The target was a GntR family transcriptional regulator from Eubacteriales, possibly a single domain of it.

Target sequence: MFSIDVSGREPIYIQIEKSIIKFINLGIYEENSPLPSVRSLAMELGINPNTVSKAYRDLEQQGVIYTIAGKGVFVNKTELESVHEKIASQIKAVVSDAKMAGMNKNDVVDIVNGVWRKSDD

Starting minibinder sequence: SDLLELIEELIDALDDPDAREMKRILKRLKRLLKEAFKFAPPEARPAILRRFYNRYEPAFRPFERFYRRYRRGDRELTDEDRDAVRFFKRLLQ

The predicted pose of the binder on its target:
């Protein structure tokens, strides 16, 4: 077992993959958003195009992106959990806890209405 | 409107200890957006800013309102300002 070597910096193609996944998860890139060409991204990052090509192939195999010949590379609808889905799960868990603790449904609804009171701002 | 301009102006203006956490979060947002620009052609960069603002508009509007108050000399943070900071802090973890 080895734990000391943080010099195992991730390969550049992994860093590209993680960045693209991060932007998708944050909602910066939507389904069907265009991504730069391999050549364009390699030029922007100052790296070998083969490195970008490897990242794109890996992401395509994972279903994160897709390619349309003659048109380019695009974000796919994936299994990645969006910010909205993550928040929805947290709301469900908290509301379930409130129910198990014996809170009245109307009390929970009143809290929601208080948070969403927009016209008084 | 230019989300980066708002972020940069706030970063430069904020000097109050009470706004220190807001300044930290704004710096992280700036870094995120500049990183995202590297993964997009230059002509798509305005759309990235617009999309990100629109997606989190309820959290960006408190920053806009705070900046307007700040320019008039009002340095008080509201609960809504603190909620926006807390949201982005969680978002960027």
């Amino acid at each position: 077992m080895f734990s000391i070597d943080v010099s195992g910096r991730e390969p550049i193609y992994i860093q590209i993959e993680k960045s693209i996944i991060k932007f998708i998860n944050l909602g910066i890139y939507e389904e069907n958003s265009p991504l730069p060409s391999v050549r364009s991204l390699a030029m922007e990052l100052g790296i070998n195009p083969n490195t970008v090509s490897k990242a794109y192939r890996d992401l395509e195999q994972q279903g994160v992106i897709y390619t349309i010949a003659g048109k380019g590379v695009f974000v796919n609808k994936t299994e990645l959990e969006s910010v909205h889905e993550k928040i929805a799960s947290q709301i469900k868990a908290v509301v379930s806890d409130a129910k198990m603790a014996g809170m009245n449904k109307n009390d929970v609804v009143d809290i929601v209405n208080g948070v969403w009171r927009k016209s008084d701002d | 409107s230019d989300l980066l301009e708002l972020i940069e102006e706030l970063i430069d203006a904020l000097d109050d200890p009470d706004a220190r956490e807001m300044k930290r979060i704004l710096k992280r947002l700036k870094r995120l957006l500049k990183e995202a620009f590297k993964f997009a052609p230059p002509e798509a960069r305005p759309a990235i800013l617009r999309r990100f603002y629109n997606r989190y508009e309820p959290a960006f509007r408190p920053f806009e309102r705070f900046y307007r108050r700040y320019r008039r000399g009002d340095r008080e943070l509201t609960d809504e300002d603190r909620d926006a900071v807390r949201f982005f802090k969680r978002l960027l973890q």

All structures and outcomes described here were predicted computationally, and none was verified by measurement.

The first mutant, F87I, replaced binder Phe87 in helix 4, which only grazed target Ile87. When it was modeled, the complex was destabilized relative to the starting design, which remained the current lead. The isoleucine made no lasting target contact, and binder Leu91 lost its packing against target Val83, suggesting that the aromatic ring helped position helix 4.

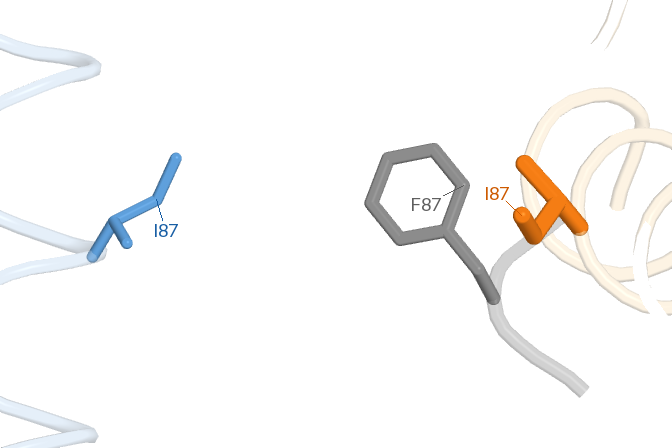
F87I is shown near target Ile87, with the old side chain in gray, the new one in orange and the target residue in blue. Throughout, dashed lines are the polar contacts of just the one model drawn; the text goes by what most predictions agree on, which may be fewer bonds.

Y56V replaced binder Tyr56 in helix 3, which lay against target Leu26 and hydrogen-bonded to its backbone. With this replacement, the complex was expected to be less stable than that of the current lead. No reliable binding arrangement emerged, plausibly because valine has neither the reach nor the hydroxyl of tyrosine.

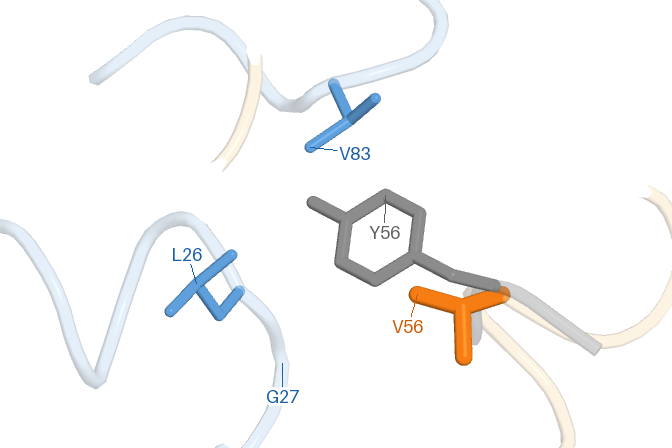
Y56V is shown with target Leu26, Gly27 and Val83.

Y56F removed only the hydroxyl from the same tyrosine, keeping the ring that had rested on target Leu26. The predicted binding outcome, compared with the current lead, was a loss. This mutant could not be placed with confidence either, which implied that the ring alone was insufficient and that the hydrogen bond mattered. Tyr56 was retained.

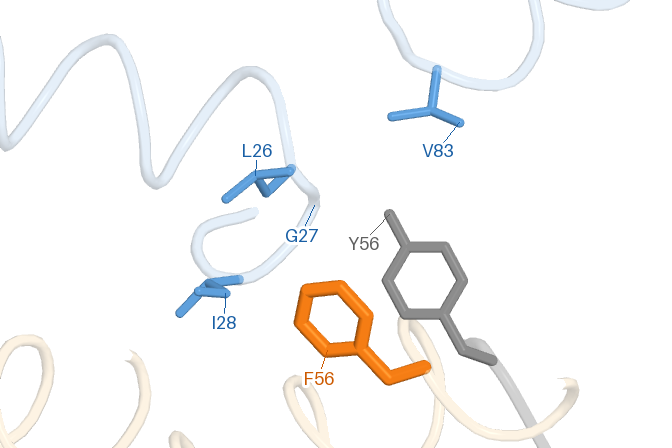
Y56F is overlaid on the earlier design's pose, with target Leu26, Gly27, Ile28 and Val83.

F39T replaced binder Phe39 in helix 2, which sat among target Ser19, Ile20, Phe23, Tyr29, Leu41 and Leu45 and made a backbone hydrogen bond to Tyr29. Here the replacement lowered predicted binding and was dropped. The binder's placement became uncertain, probably because a small, polar threonine could not fill this largely hydrophobic pocket.

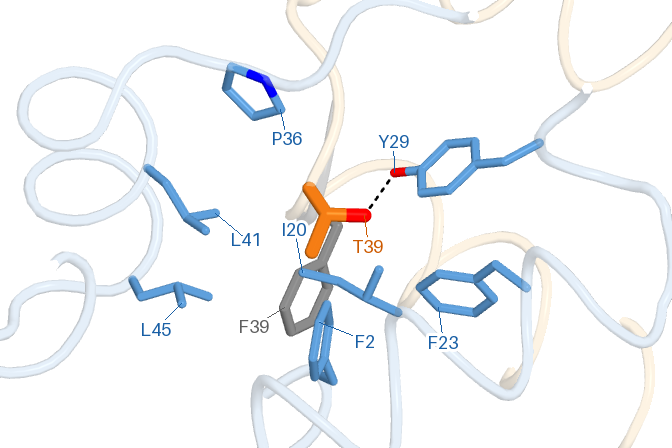
F39T is shown among target residues including Ile20, Phe23, Tyr29, Leu41 and Leu45.

R31S shortened binder Arg31, a helix 2 residue with no persistent target contact. When it was modeled, the complex was stabilized, and this mutant became the current lead. Ser31 hydrogen-bonded to the backbone of target Met1. A short polar side chain may have let the target's N-terminus approach more closely than the long, charged arginine had.

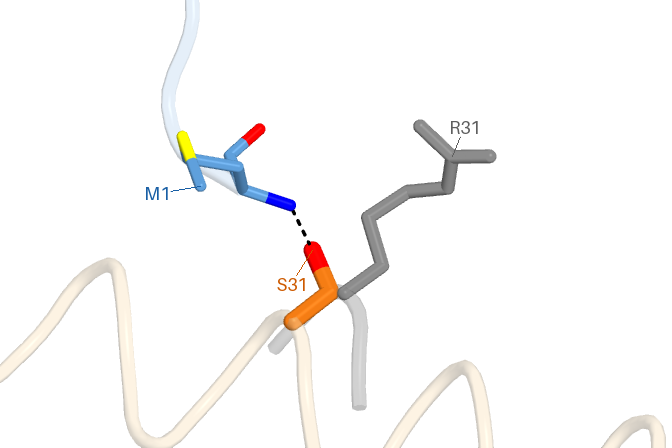
R31S is shown with target Met1.

E80K reversed the charge of binder Glu80 in helix 4, which brushed target Lys118 and Ser119. Once the binder acquired it, the complex was predicted to be less stable, so Glu80 stayed. Lys80 found no regular partner, while binder Leu32 lost its packing with target Leu26 and Ile28, and binder Phe39 with target Phe23. Repulsion from target Lys118 may have contributed, although the link to these helix 2 contacts was unclear.

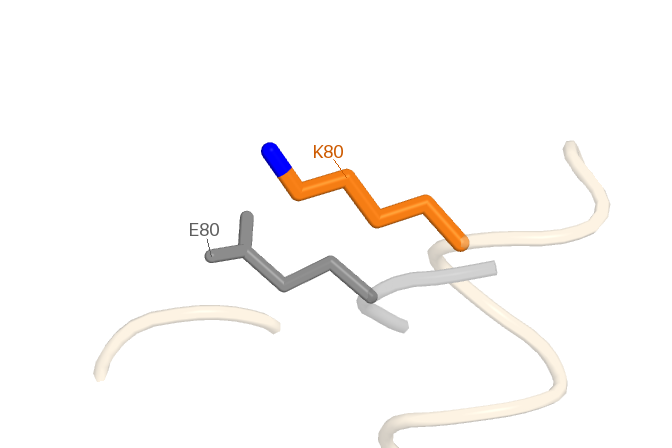
E80K is shown with the old binder overlaid on the new pose and no target residue near enough to draw.

R61L+F87A altered binder Arg61 in helix 3 and Phe87 in helix 4, which had marginal contacts with target Asp121 and Ile87, respectively. Against the current lead, the computed binding outcome was a large loss, and the pair was discarded. No dependable pose was obtained. The result agreed with F87I in suggesting a supporting role for the ring, but the two replacements could not be separated.

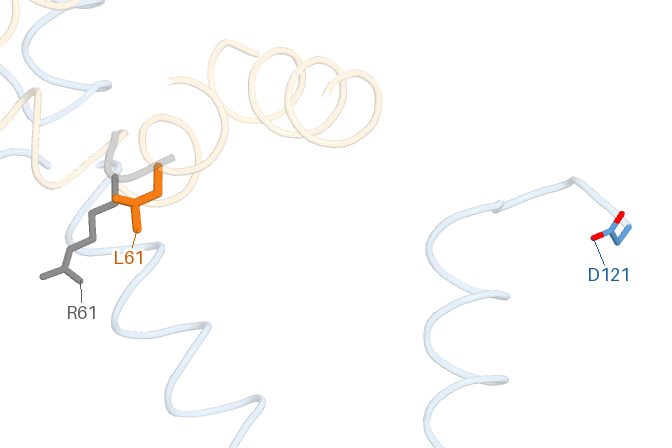
R61L is shown with target Asp121.

E35L replaced binder Glu35 in helix 2, which packed against target Phe2 and Phe23, hydrogen-bonded to Ser19 and formed a salt bridge with Lys22. Here the replacement raised predicted binding, and it joined R31S in the current lead. Leu35 gave up both polar interactions and lay against target Phe2, Ser3 and Phe23. Target Phe2 also gained packing from binder Arg28 and Leu32 and a hydrogen bond from Ser31 to its backbone, although binder Phe39 no longer packed against target Tyr29. A nonpolar side chain apparently suited the two neighboring target phenylalanines better than a carboxylate, which is costly to remove from water.

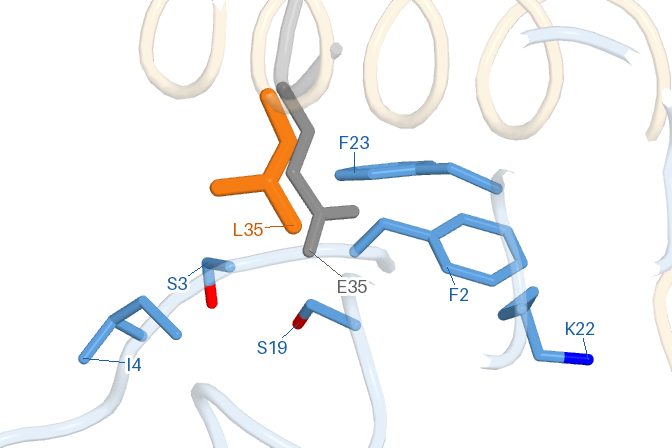
E35L is shown with target Phe2, Ser3, Ile4, Ser19, Lys22 and Phe23.

L35E+K38Q restored glutamate in place of binder Leu35, beside target Phe2, Ser3 and Phe23, and replaced binder Lys38, which leaned on target Glu44 and Leu45. When the pair was modeled, the complex was strongly destabilized, and the current lead stood. The pose shifted: binder Glu35 recovered its polar interactions, Gln38 hydrogen-bonded to the backbone of target Phe2, and binder Ser31, Lys34 and Glu35 engaged target Met1. The Phe2 contacts gained with E35L disappeared. Losing the leucine probably explained part of the decline, with K38Q possibly adding to it.

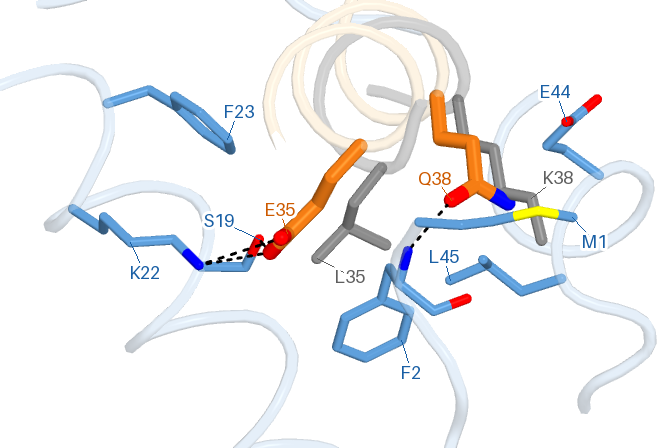
L35E+K38Q is shown with target Met1, Phe2, Ser19, Lys22, Phe23, Glu44 and Leu45.

F39M+R90F replaced binder Phe39, in the pocket around target Ile20 and Leu41, and binder Arg90 in helix 4, which had no consistent target contact. With both replacements, the complex was expected to be more stable, and this mutant became the current lead. Met39 kept contact with target Ile16, Ser19, Ile20 and Leu41 and the backbone hydrogen bond to Tyr29, but released Ile4, Phe23 and Leu45. Phe90 packed against target Ile87. Binder Ala40 and Pro41 also met target Tyr29 and Pro36, respectively, and binder Arg45 formed a salt bridge with target Glu44. The gain could have come from a flexible hydrophobic chain in the pocket, the added nonpolar contact on helix 4, or both.

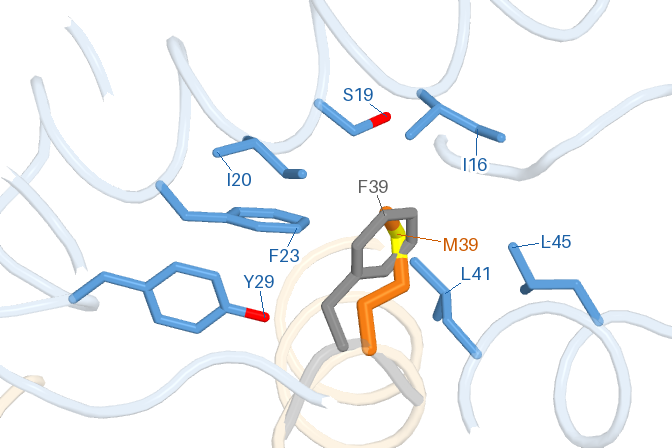
F39M is shown with target Ile16, Ser19, Ile20, Phe23, Tyr29, Leu41 and Leu45.

A40I+Q93W enlarged binder Ala40, a loop residue touching target Tyr29, and the terminal Gln93, whose backbone hydrogen-bonded to target Lys22. Relative to the current lead, the predicted binding outcome was a large loss, and neither was kept. Ile40 still touched Tyr29, but Trp93 held no target contact. Binder Met39 traded target Ile20 for Phe23, and binder Ser31 and Ala36 lost their hydrogen bonds to target Phe2 and Tyr29. Extra bulk at either site may have disturbed the seating of helix 2.

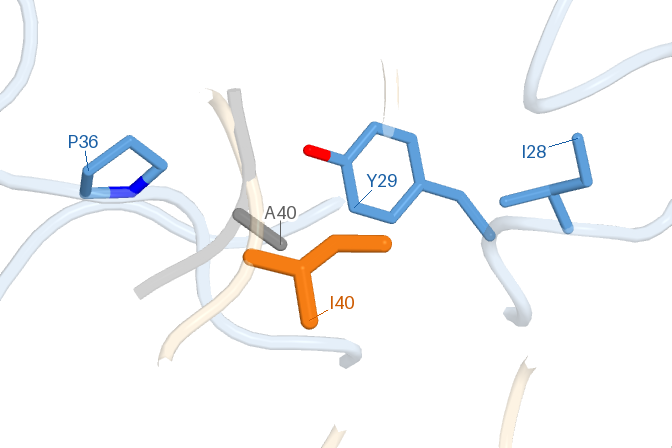
A40I is shown with target Ile28, Tyr29 and Pro36.

L14I replaced binder Leu14, a loop residue without sustained target contact. Here the replacement kept predicted binding about steady and was not adopted. Ile14 likewise stayed off the interface, which probably explained why this conservative exchange mattered little.

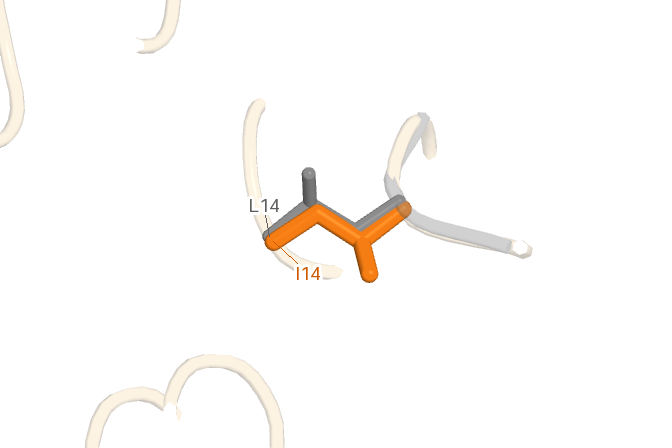
L14I is shown with no target residue close enough to draw.

L77M altered binder Leu77, another loop residue lacking a regular target partner. When it was modeled, the complex was essentially unaffected, and the current lead was retained. Met77 gained no lasting contact, so one hydrophobic chain seemed to serve as well as the other.

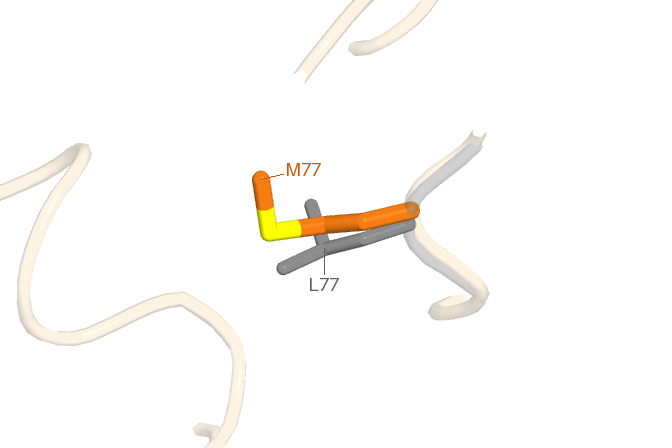
L77M is shown with no target residue in drawing range.

R28E+L77M combined that loop replacement with a charge reversal at binder Arg28 in helix 2, which only skimmed target Met1 and Phe2 in the current lead. With the pair, the complex was expected to be about as stable as before, and neither was carried forward. Glu28 skimmed the same residues and Met77 remained unengaged. Since L77M alone had been neutral, the charge at position 28 appeared unimportant.

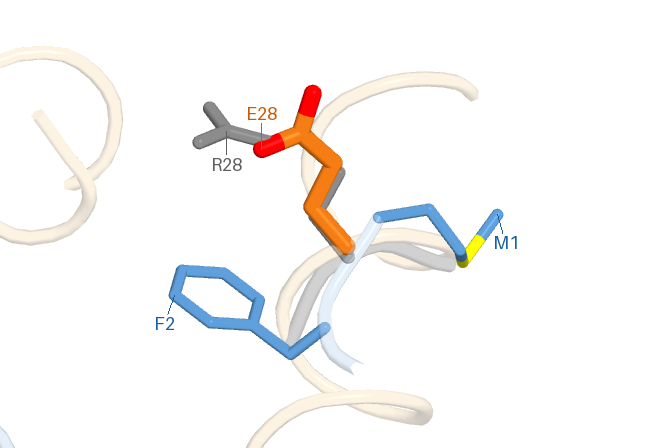
R28E is shown with target Met1 and Phe2.

L35I+L91S replaced two binder leucines: Leu35, against target Phe2, Ser3 and Phe23, and Leu91 in helix 4, which contacted target Leu26 and Val83 and made a backbone hydrogen bond to Lys22. The modeled binding outcome against the current lead was a large loss, so both leucines stayed. The mutant had no well-defined placement. Serine probably removed hydrophobic packing, and the beta-branched isoleucine may have fitted poorly, but neither was tested alone.

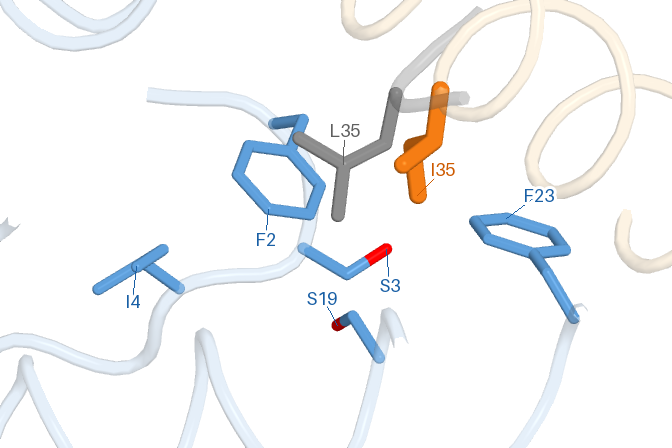
L35I is shown with target Phe2, Ser3, Ile4, Ser19 and Phe23.

E5D+A44Q replaced binder Glu5 in helix 1, which made no stable target contact, and Ala44 in helix 3, which lightly touched target Pro34. Here the pair left predicted binding roughly level and was not adopted. Asp5 remained unengaged and Gln44 packed against Pro34, while the salt bridge between binder Arg45 and target Glu44 was lost. The gained and lost contacts may have offset each other.

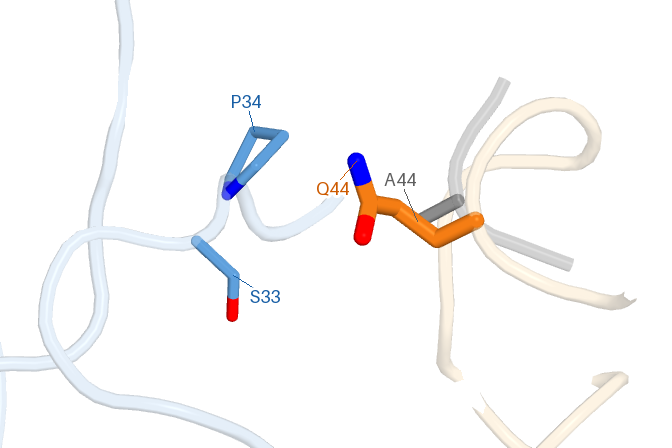
A44Q is shown with target Ser33 and Pro34.

The best design overall carried R31S+E35L+F39M+R90F. It was predicted to bind far better than the starting design, through a confidently modeled interface.

Final sequence: SDLLELIEELIDALDDPDAREMKRILKRLKSLLKLAFKMAPPEARPAILRRFYNRYEPAFRPFERFYRRYRRGDRELTDEDRDAVRFFKFLLQ

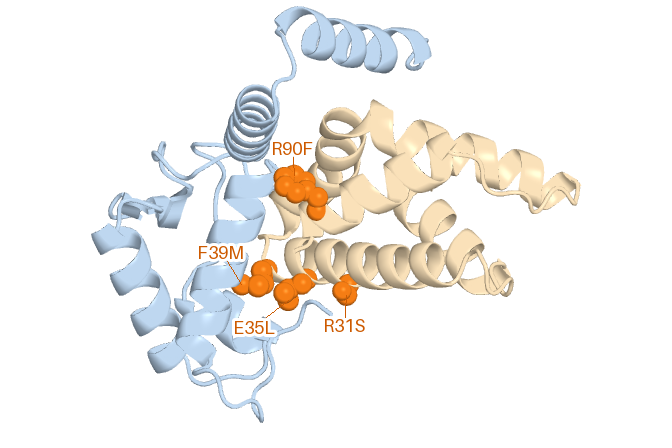
The whole final complex is shown with the target in pale blue, the binder in pale orange and side chains that differ from the start as orange spheres.

Overall, the predictions favored a hydrophobic face on binder helix 2, with Leu32 and Leu35 against target Phe2 and Phe23, a small hydrogen-bonding Ser31 beside the target's N-terminus, and a sizable nonpolar residue at position 39, such as methionine, in the pocket around target Ile20 and Leu41. On helix 3 they favored tyrosine at position 56 for its hydrogen bond to the target Leu26 backbone. The best model also paired binder Arg45 and Arg51 with target Glu44 and Glu30, and set the hydrophobic Phe90 and Leu91 of helix 4 against target Ile87, Leu26 and Val83, although these contributions were not isolated.

The predictions disfavored glutamate at binder position 35, threonine at 39, loss of the hydroxyl at 56, lysine at 80 and a smaller side chain in place of Phe87. Added bulk at positions 40 and 93, and isoleucine at 35 with serine at 91, were disfavored as pairs. The replacements tried at binder positions 5, 14, 28, 44 and 77 were tolerated but brought no predicted benefit.